# Minibinder design against a MerR family transcriptional regulator

A tyrosine on a helix of the target, a MerR family transcriptional regulator, lay in the middle of the binding site, with a methionine and arginines nearby. All structures and effects on binding described here came from computation, not from experiment.

Target sequence: MVLPPVAERHHHRKVSTMPRRKDMRIGELARTTNVPVRMLRYYEEQGLITPRRLDNGYREYDSSLVARVRTIRGLLDSGIPTRIIAEMLPCLSDPRQTLVADSNPKLRALLVEQCDKMTERMTFLEQNRDALAQYIDEMDKAGGSRPEPRST

Starting 69-residue minibinder: MNIKEIIRQNAAGNPKVQEAADELLDFFPDDDVDIEDILRLLRYIERDSDFSDDERRQIKRIYDILKEQ

Structure prediction before any mutation:
């Protein structure tokens, strides 16, 4: 790992210049991900993200955490509990960690249950989309525009 | 009254508590929410050093109401 030369950490003193490898403060992470700072700190408390500590005690968030926060947000929006998300994330970020998940039958059962729940929600969303498409089609029959829903 | 309405009503009257409650409500989906996840997040919010003692008591009251259902 190239980290951490102390000189690279001091790049933040040049606020008008590029920080090392897109490192960011929590406020920028919050703005980029549209997740409130309080919730990002809750993610940290739950072990879902791990910021790097600077020499002055402040937290610095790796720019790669943007994708991780967005993944966490999506899983939460799907109704997956935080405790299950915490167990999933190591497996998703490192292919070698998939082997650990395979050797944990309790985790596997939890993941299967969540996949089933997500499938149910996908079916529900598909039905809602189809209903909207049908309503749009009825409007087109009455002489409106002709948006045509298609698969994919 | 459902869980989300209870939270909204009991957070009323204090802007900081209302903001935290709104963030909590947006954190969870509209339905199919595990009450234990909500209680855990409420306890975390209560520990936030940004709140006064009165604000913490308001958050604790929300927690106590939800724990009793």
């Amino acid at each position: 790992m190239v980290l951490p030369p102390v000189a690279e950490r001091h790049h933040h003193r040049k606020v008008s210049t590029m920080p090392r490898r897109k490192d960011m403060r929590i406020g920028e992470l919050a703005r980029t991900t549209n997740v409130p700072v309080r919730m990002l700190r809750y993610y940290e408390e739950q072990g879902l993200i791990t910021p790097r500590r600077l020499d002055n005690g402040y937290r610095e968030y790796d720019s790669s955490l943007v994708a991780r926060v967005r993944t966490i947000r999506g899983l939460l929006d799907s109704g997956i509990p935080t405790r299950i998300i915490a167990e999933m994330l190591p497996c998703l970020s490192d292919p070698r960690q998939t082997l650990v998940a395979d050797s944990n039958p309790k985790l596997r059962a939890l993941l299967v249950e969540q996949c089933d729940k997500m499938t149910e929600r996908m079916t529900f969303l598909e039905q809602n989309r189809d209903a909207l498409a049908q309503y749009i089609d009825e409007m087109d029959k009455a002489g409106g525009s002709r948006p045509e829903p298609r698969s994919t | 009254m459902n869980i989300k309405e209870i939270i909204r009503q009991n957070a009323a009257g204090n802007p900081k508590v209302q903001e935290a409650a709104d963030e909590l409500l947006d954190f969870f989906p509209d339905d199919d929410v595990d009450i234990e996840d909500i209680l855990r997040l409420l306890r975390y919010i209560e520990r936030d050093s940004d709140f006064s003692d009165d604000e913490r008591r308001q958050i604790k009251r929300i927690y106590d109401i939800l724990k009793e259902q």

That tyrosine, Tyr42, touched the binder's Phe27 on helix 2 and its Leu41 and Tyr44 on helix 3. Around them, binder Glu23 and Asp48 formed salt bridges with target Arg38, and binder Asp37 rested against target Pro81. Each candidate was made from, and compared with, the best design so far, called the incumbent.

## The central patch around target Met39 and Tyr42

The first candidate combined D37E and L41V, and predicted binding was essentially unchanged. The longer acid at binder position 37 left target Pro81 and hydrogen-bonded to Tyr42 and Thr82. Valine, though smaller than leucine, still reached target Met39 and Tyr42. The starting design remained the incumbent.

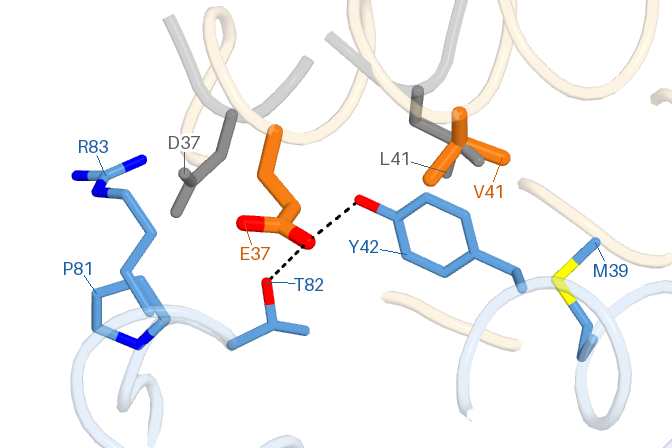
D37E and L41V beside target Met39, Tyr42, Pro81 and Thr82, with old side chains in gray, new ones in orange and target residues in blue. Throughout, dashed lines are the polar contacts of just the one model drawn; some don't hold up in repeat predictions, and the text doesn't count them.

F27Q was predicted to be advantageous and was carried forward. The phenylalanine had lain against target Met39, Tyr42, Tyr43 and Leu76. Glutamine kept the Met39 contact and hydrogen-bonded to Tyr43, while binder Pro29 settled against target Gly79. An amide can pair with a tyrosine hydroxyl as a phenyl ring cannot, so it may have suited this partly polar spot better.

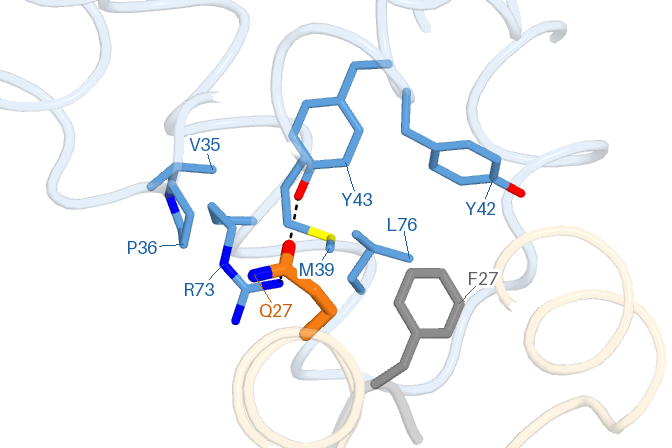
F27Q among target Met39, Tyr42, Tyr43, Arg73 and Leu76.

With L41F, predicted affinity stayed about level, and the mutation was not kept. The ring retained leucine's contacts with target Met39 and Tyr42 and extended to Arg38. Binder Ala20 also met Arg38, and Gln27 met target Arg73, but binder Asp48 lost its salt bridge to Arg38. These changes may have offset one another.

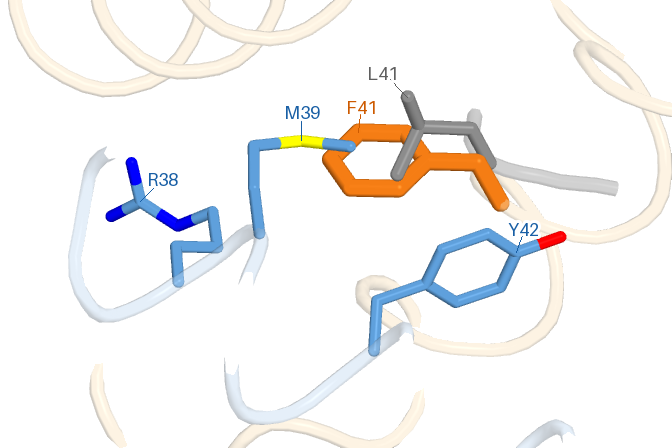
L41F next to target Arg38, Met39 and Tyr42.

## Binder helix 3 and its flanking loops

R40V was predicted to be severely damaging and was discarded. Binder Arg40 had rested on target Tyr42 and Gln46, whereas the mutant could not be placed reliably on the target, leaving no new contacts to inspect. Valine is short and branches next to the backbone, so it may have covered the tyrosine poorly or destabilized helix 3.

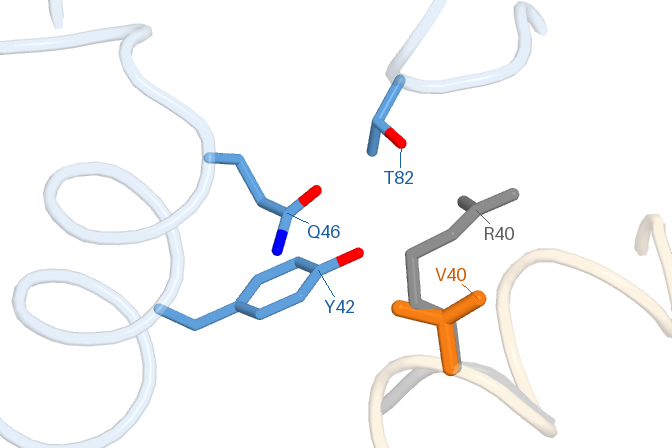
R40V with target Tyr42, Gln46 and Thr82.

The candidate carrying D32Q and D37L was predicted to bind far worse and was dropped. In the incumbent, binder Asp32 formed a salt bridge with target Lys117, while Asp37 touched target Pro81 and hydrogen-bonded to both the side chain and backbone of Thr82. No dependable complex emerged for the mutant. Leucine's side chain cannot make those hydrogen bonds, a plausible cause, although the two mutations were not separated.

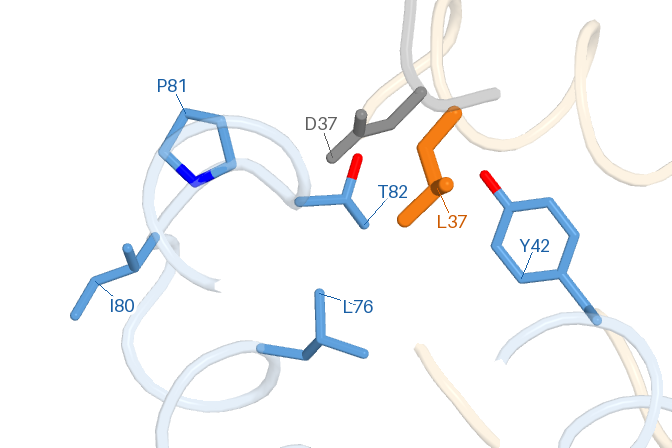
D37L near target Tyr42, Pro81 and Thr82.

Pairing L41F with Y44M improved predicted binding, and both entered the incumbent. Binder Phe41 again spanned target Arg38, Met39 and Tyr42, and Met44 kept the tyrosine's contacts with target Arg41, Tyr42 and Glu45. Binder Gln27, Phe28 and Asp32 gained contacts with target Pro36, Met39 and Arg121, respectively, while the hydrogen bond to target Tyr43 and the contact with Gly79 disappeared. Because L41F alone had been neutral in the same background, Y44M appeared to make the difference, at least alongside Phe41. Flexible methionine may have fitted beside the new ring more easily.

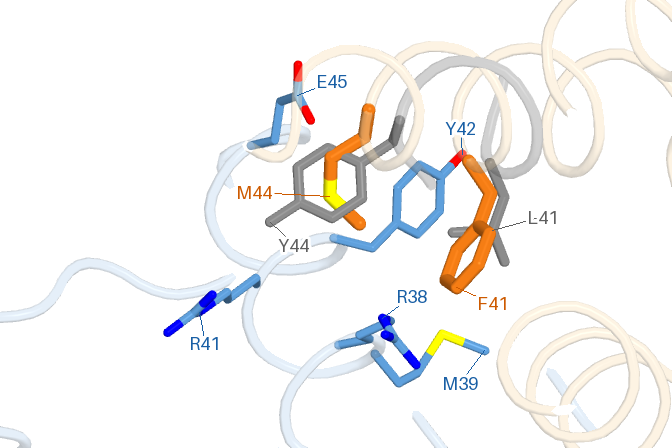
L41F and Y44M facing target Arg38, Met39, Arg41, Tyr42 and Glu45.

The charge reversal R40E was predicted to be tolerated, with no gain to displace the incumbent. Glutamate lay against target Tyr42 as arginine had, and binder Ile45 picked up a contact with target Arg38. Position 40 therefore seemed not to need a positive charge, which pointed to shape or helix preference as valine's earlier problem.

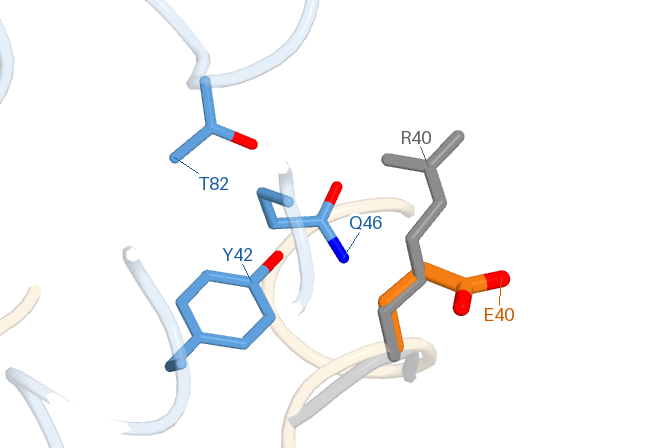
R40E alongside target Tyr42, Gln46 and Thr82.

F51Y left predicted binding much as it was and was not adopted. Binder Phe51, in the loop after helix 3, had only grazed target Arg38. Tyrosine hydrogen-bonded to that arginine, and binder Met44 also came into contact with it. A bond at the rim competes with water, which may explain why it added so little.

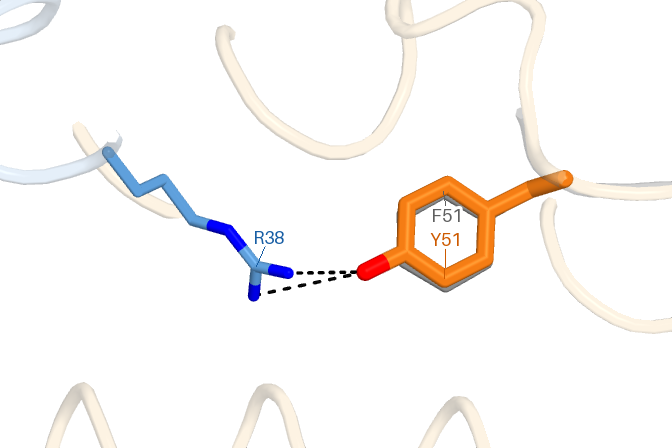
F51Y near target Arg38, with the old binder superimposed on the new pose.

On its own, D37E made no appreciable difference to predicted affinity, so aspartate stayed. Glutamate preserved the hydrogen bonds to target Tyr42 and Thr82 but gave up Pro81. Among other shifts, binder Gln27 regained its bond to target Tyr43, and binder Arg40 approached the similarly charged target Arg83. Either acid seemed able to supply the carboxylate for this hydrogen-bond network.

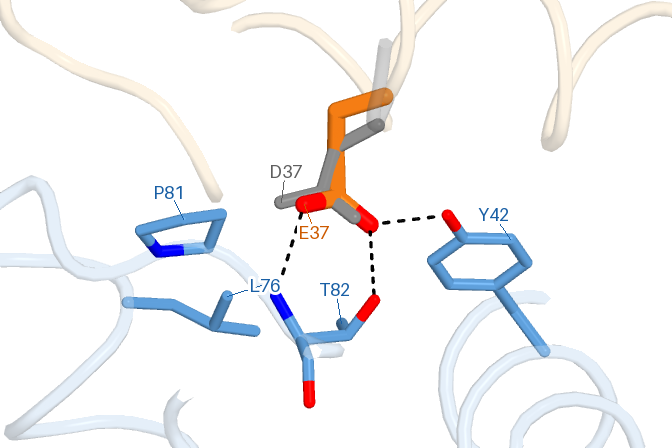
D37E amid target Tyr42, Leu76, Pro81 and Thr82.

## Binder helix 2 and the turn into helix 3

Together, E23R and D32R sharply reduced predicted binding, and neither was retained. Binder Glu23 had touched target Pro36 and formed a salt bridge with Arg38, while Asp32 had paired with target Arg121. The candidate yielded no trustworthy bound structure. Each mutation put a positive charge where an acid had faced an arginine, so repulsion was a likely cause, though the share of each was unknown.

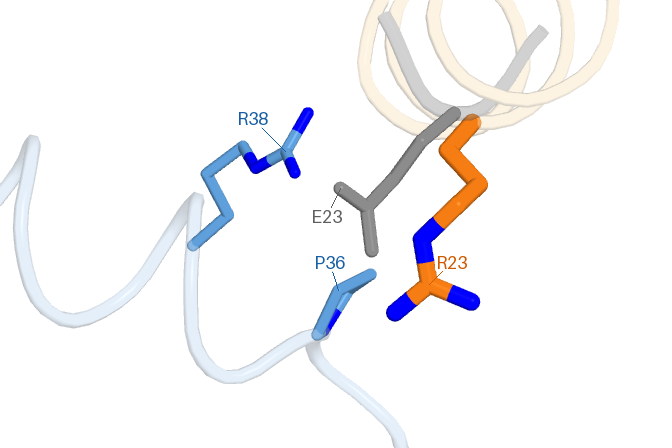
E23R opposite target Pro36 and Arg38.

Q27R with E36K gave lower predicted affinity, and the incumbent stood. Binder Gln27 had hydrogen-bonded to target Arg73. Arginine kept the contact with target Met39 and gained a salt bridge to Asp77, but brought its charge close to Arg73. Binder position 36 stayed marginal, brushing target Tyr42 before and Arg83 after, and binder Arg40 also drew near Arg83. Added positive charge beside these arginines may have outweighed the new salt bridge.

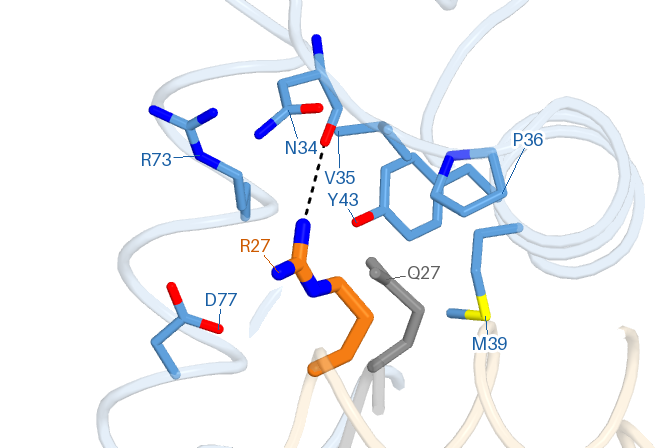
Q27R surrounded by target Pro36, Met39, Tyr43, Arg73 and Asp77.

The combination of F28Y and D32E was predicted to be damaging and was set aside. Binder Phe28 had nestled against target Met39 and Leu76, whereas tyrosine found no lasting contact. The acid at binder position 32 switched its salt bridge from target Arg121 to Lys117. A hydroxyl may have been unwelcome on that nonpolar patch, but the longer acid could also have shifted the loop.

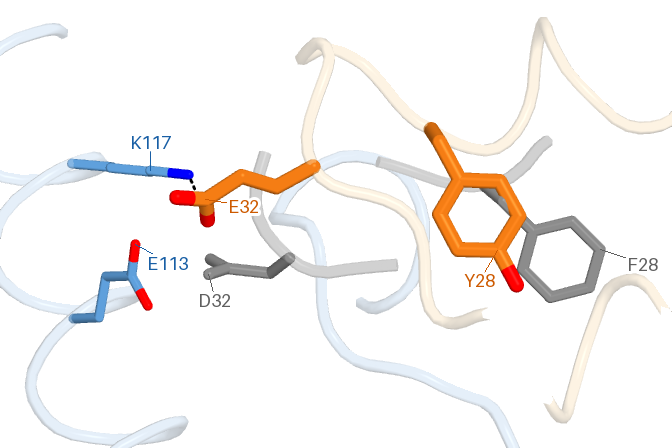
D32E and F28Y with target Glu113 and Lys117, the old binder overlaid on the new pose.

## Binder positions outside the contact surface

A candidate with Q9E and D30E was predicted to bind better and became the incumbent. Neither position, in helix 1 and the loop after helix 2 respectively, touched the target consistently before or after, so direct contacts did not explain the gain. Elsewhere, binder Leu24 met target Met39, and Gln27 hydrogen-bonded to target Tyr43 and, backbone to backbone, to Asp77. Binder Gln27, Phe28 and Asp32 lost their respective contacts with target Pro36, Met39 and Arg121. A resettled loop, or extra negative charge attracting an arginine-rich site, might have contributed.

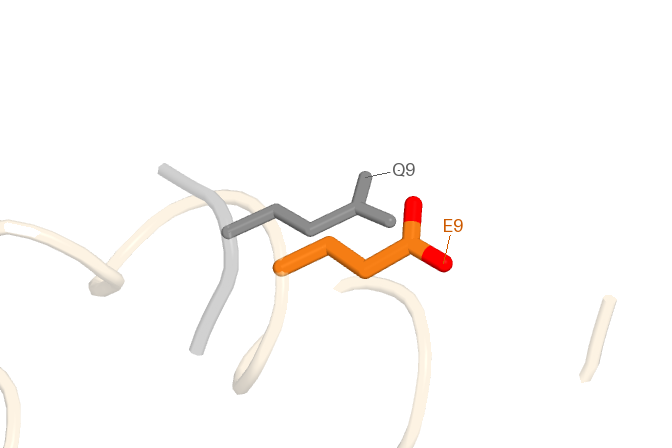
Q9E, with no target residue near enough to be drawn.

Predicted binding was effectively unchanged by E55D, which was not taken forward. Both acids lacked a stable target contact from this position in helix 4, and the charge stayed the same. New contacts from binder Gln27 to target Leu76 and from binder Asp32 to target Arg121 brought no evident benefit.

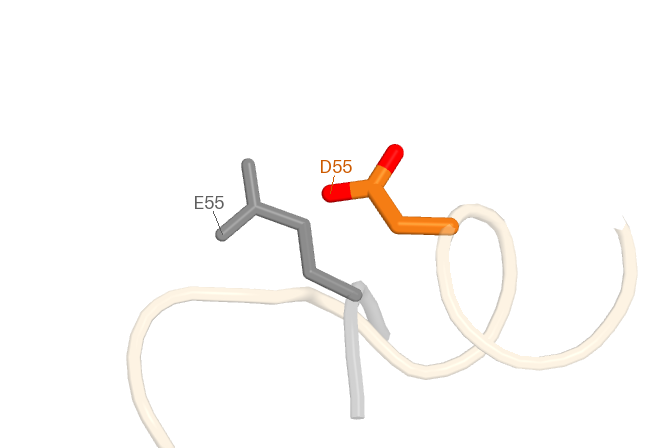
E55D, with no target residue within drawing range.

## Contacts with target Leu76 and Tyr42

Introducing F28R and E46Y lowered predicted affinity, and both were rejected. Arginine still touched target Leu76, and binder position 46 stayed off the interface. However, binder Asp37 lost packing and a hydrogen bond with target Tyr42, and Met44 lost target Arg41. A charged group beside leucine may have been a poor substitute for the ring, although either mutation could have disturbed helix 3.

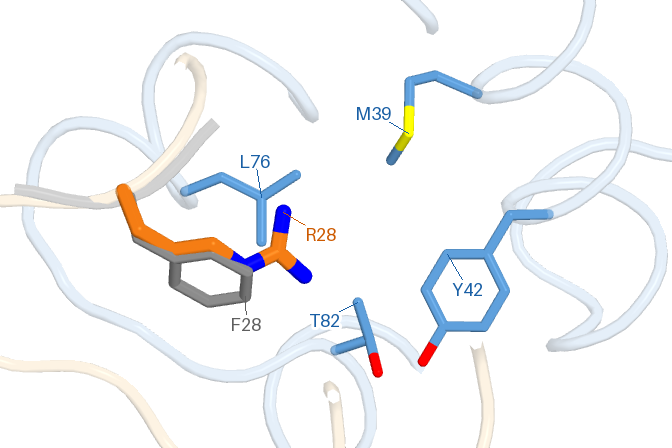
F28R with target Met39, Tyr42, Leu76 and Thr82, the old binder aligned onto the new pose.

When F28R was paired with R40N, predicted binding was reduced, leaving the incumbent in place. Binder Arg28 again reached target Leu76. Asparagine at position 40 kept the contact with target Tyr42 but lacked arginine's hydrogen bond to Gln46, and binder Asp37 no longer packed against Tyr42. That last loss recurred in both F28R candidates, casting suspicion on the shared mutation without isolating it.

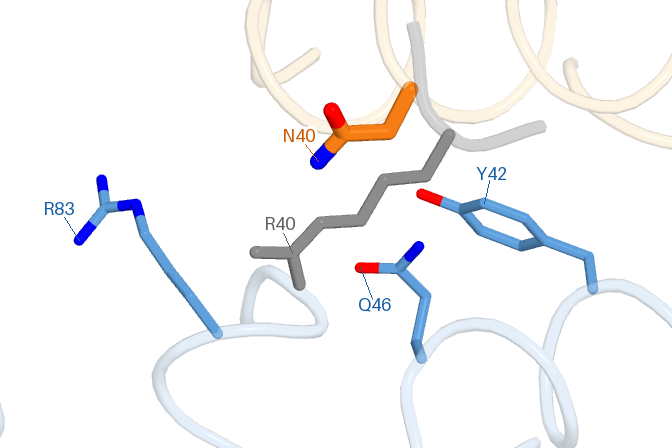
R40N close to target Tyr42, Gln46 and Arg83.

## The whole interface

The best design overall was the candidate that added Q9E and D30E to the earlier F27Q, L41F and Y44M. It was predicted to bind far better than the starting design, and its interface was modelled with confidence.

Final sequence: MNIKEIIRENAAGNPKVQEAADELLDQFPEDDVDIEDILRFLRMIERDSDFSDDERRQIKRIYDILKEQ

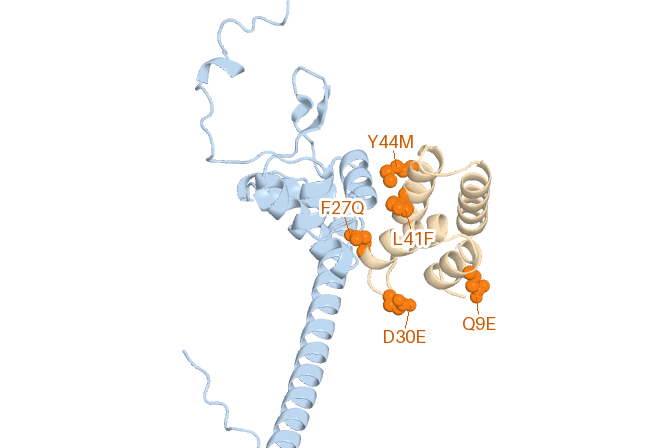
The whole final complex, with the target in pale blue, the binder in pale orange and side chains that differ from the start as orange spheres.

The predictions favored a nonpolar cover over target Arg38, Met39 and Tyr42, built from phenylalanine at binder position 41 together with methionine at 44, and supported by Ala20, Leu24 and Ile45. At position 27 they preferred glutamine, a neutral hydrogen-bonding side chain near target Tyr43 and Arg73, to phenylalanine or arginine. Binder Phe28 was best left against target Leu76, although its replacements were tested only in pairs.

Around that core, they favored acids at binder position 23, facing target Arg38, and at 37, bonding to target Tyr42 and Thr82. They also favored an acidic loop between these positions, with Asp34 facing target Arg83, and the pairing of Glu9 with Glu30. Position 40 accepted a long side chain of either charge. The clearest thing to avoid was valine at 40, while paired mutations argued against removing the acids at 23, 32 and 37 or adding positive charge opposite the target's arginines.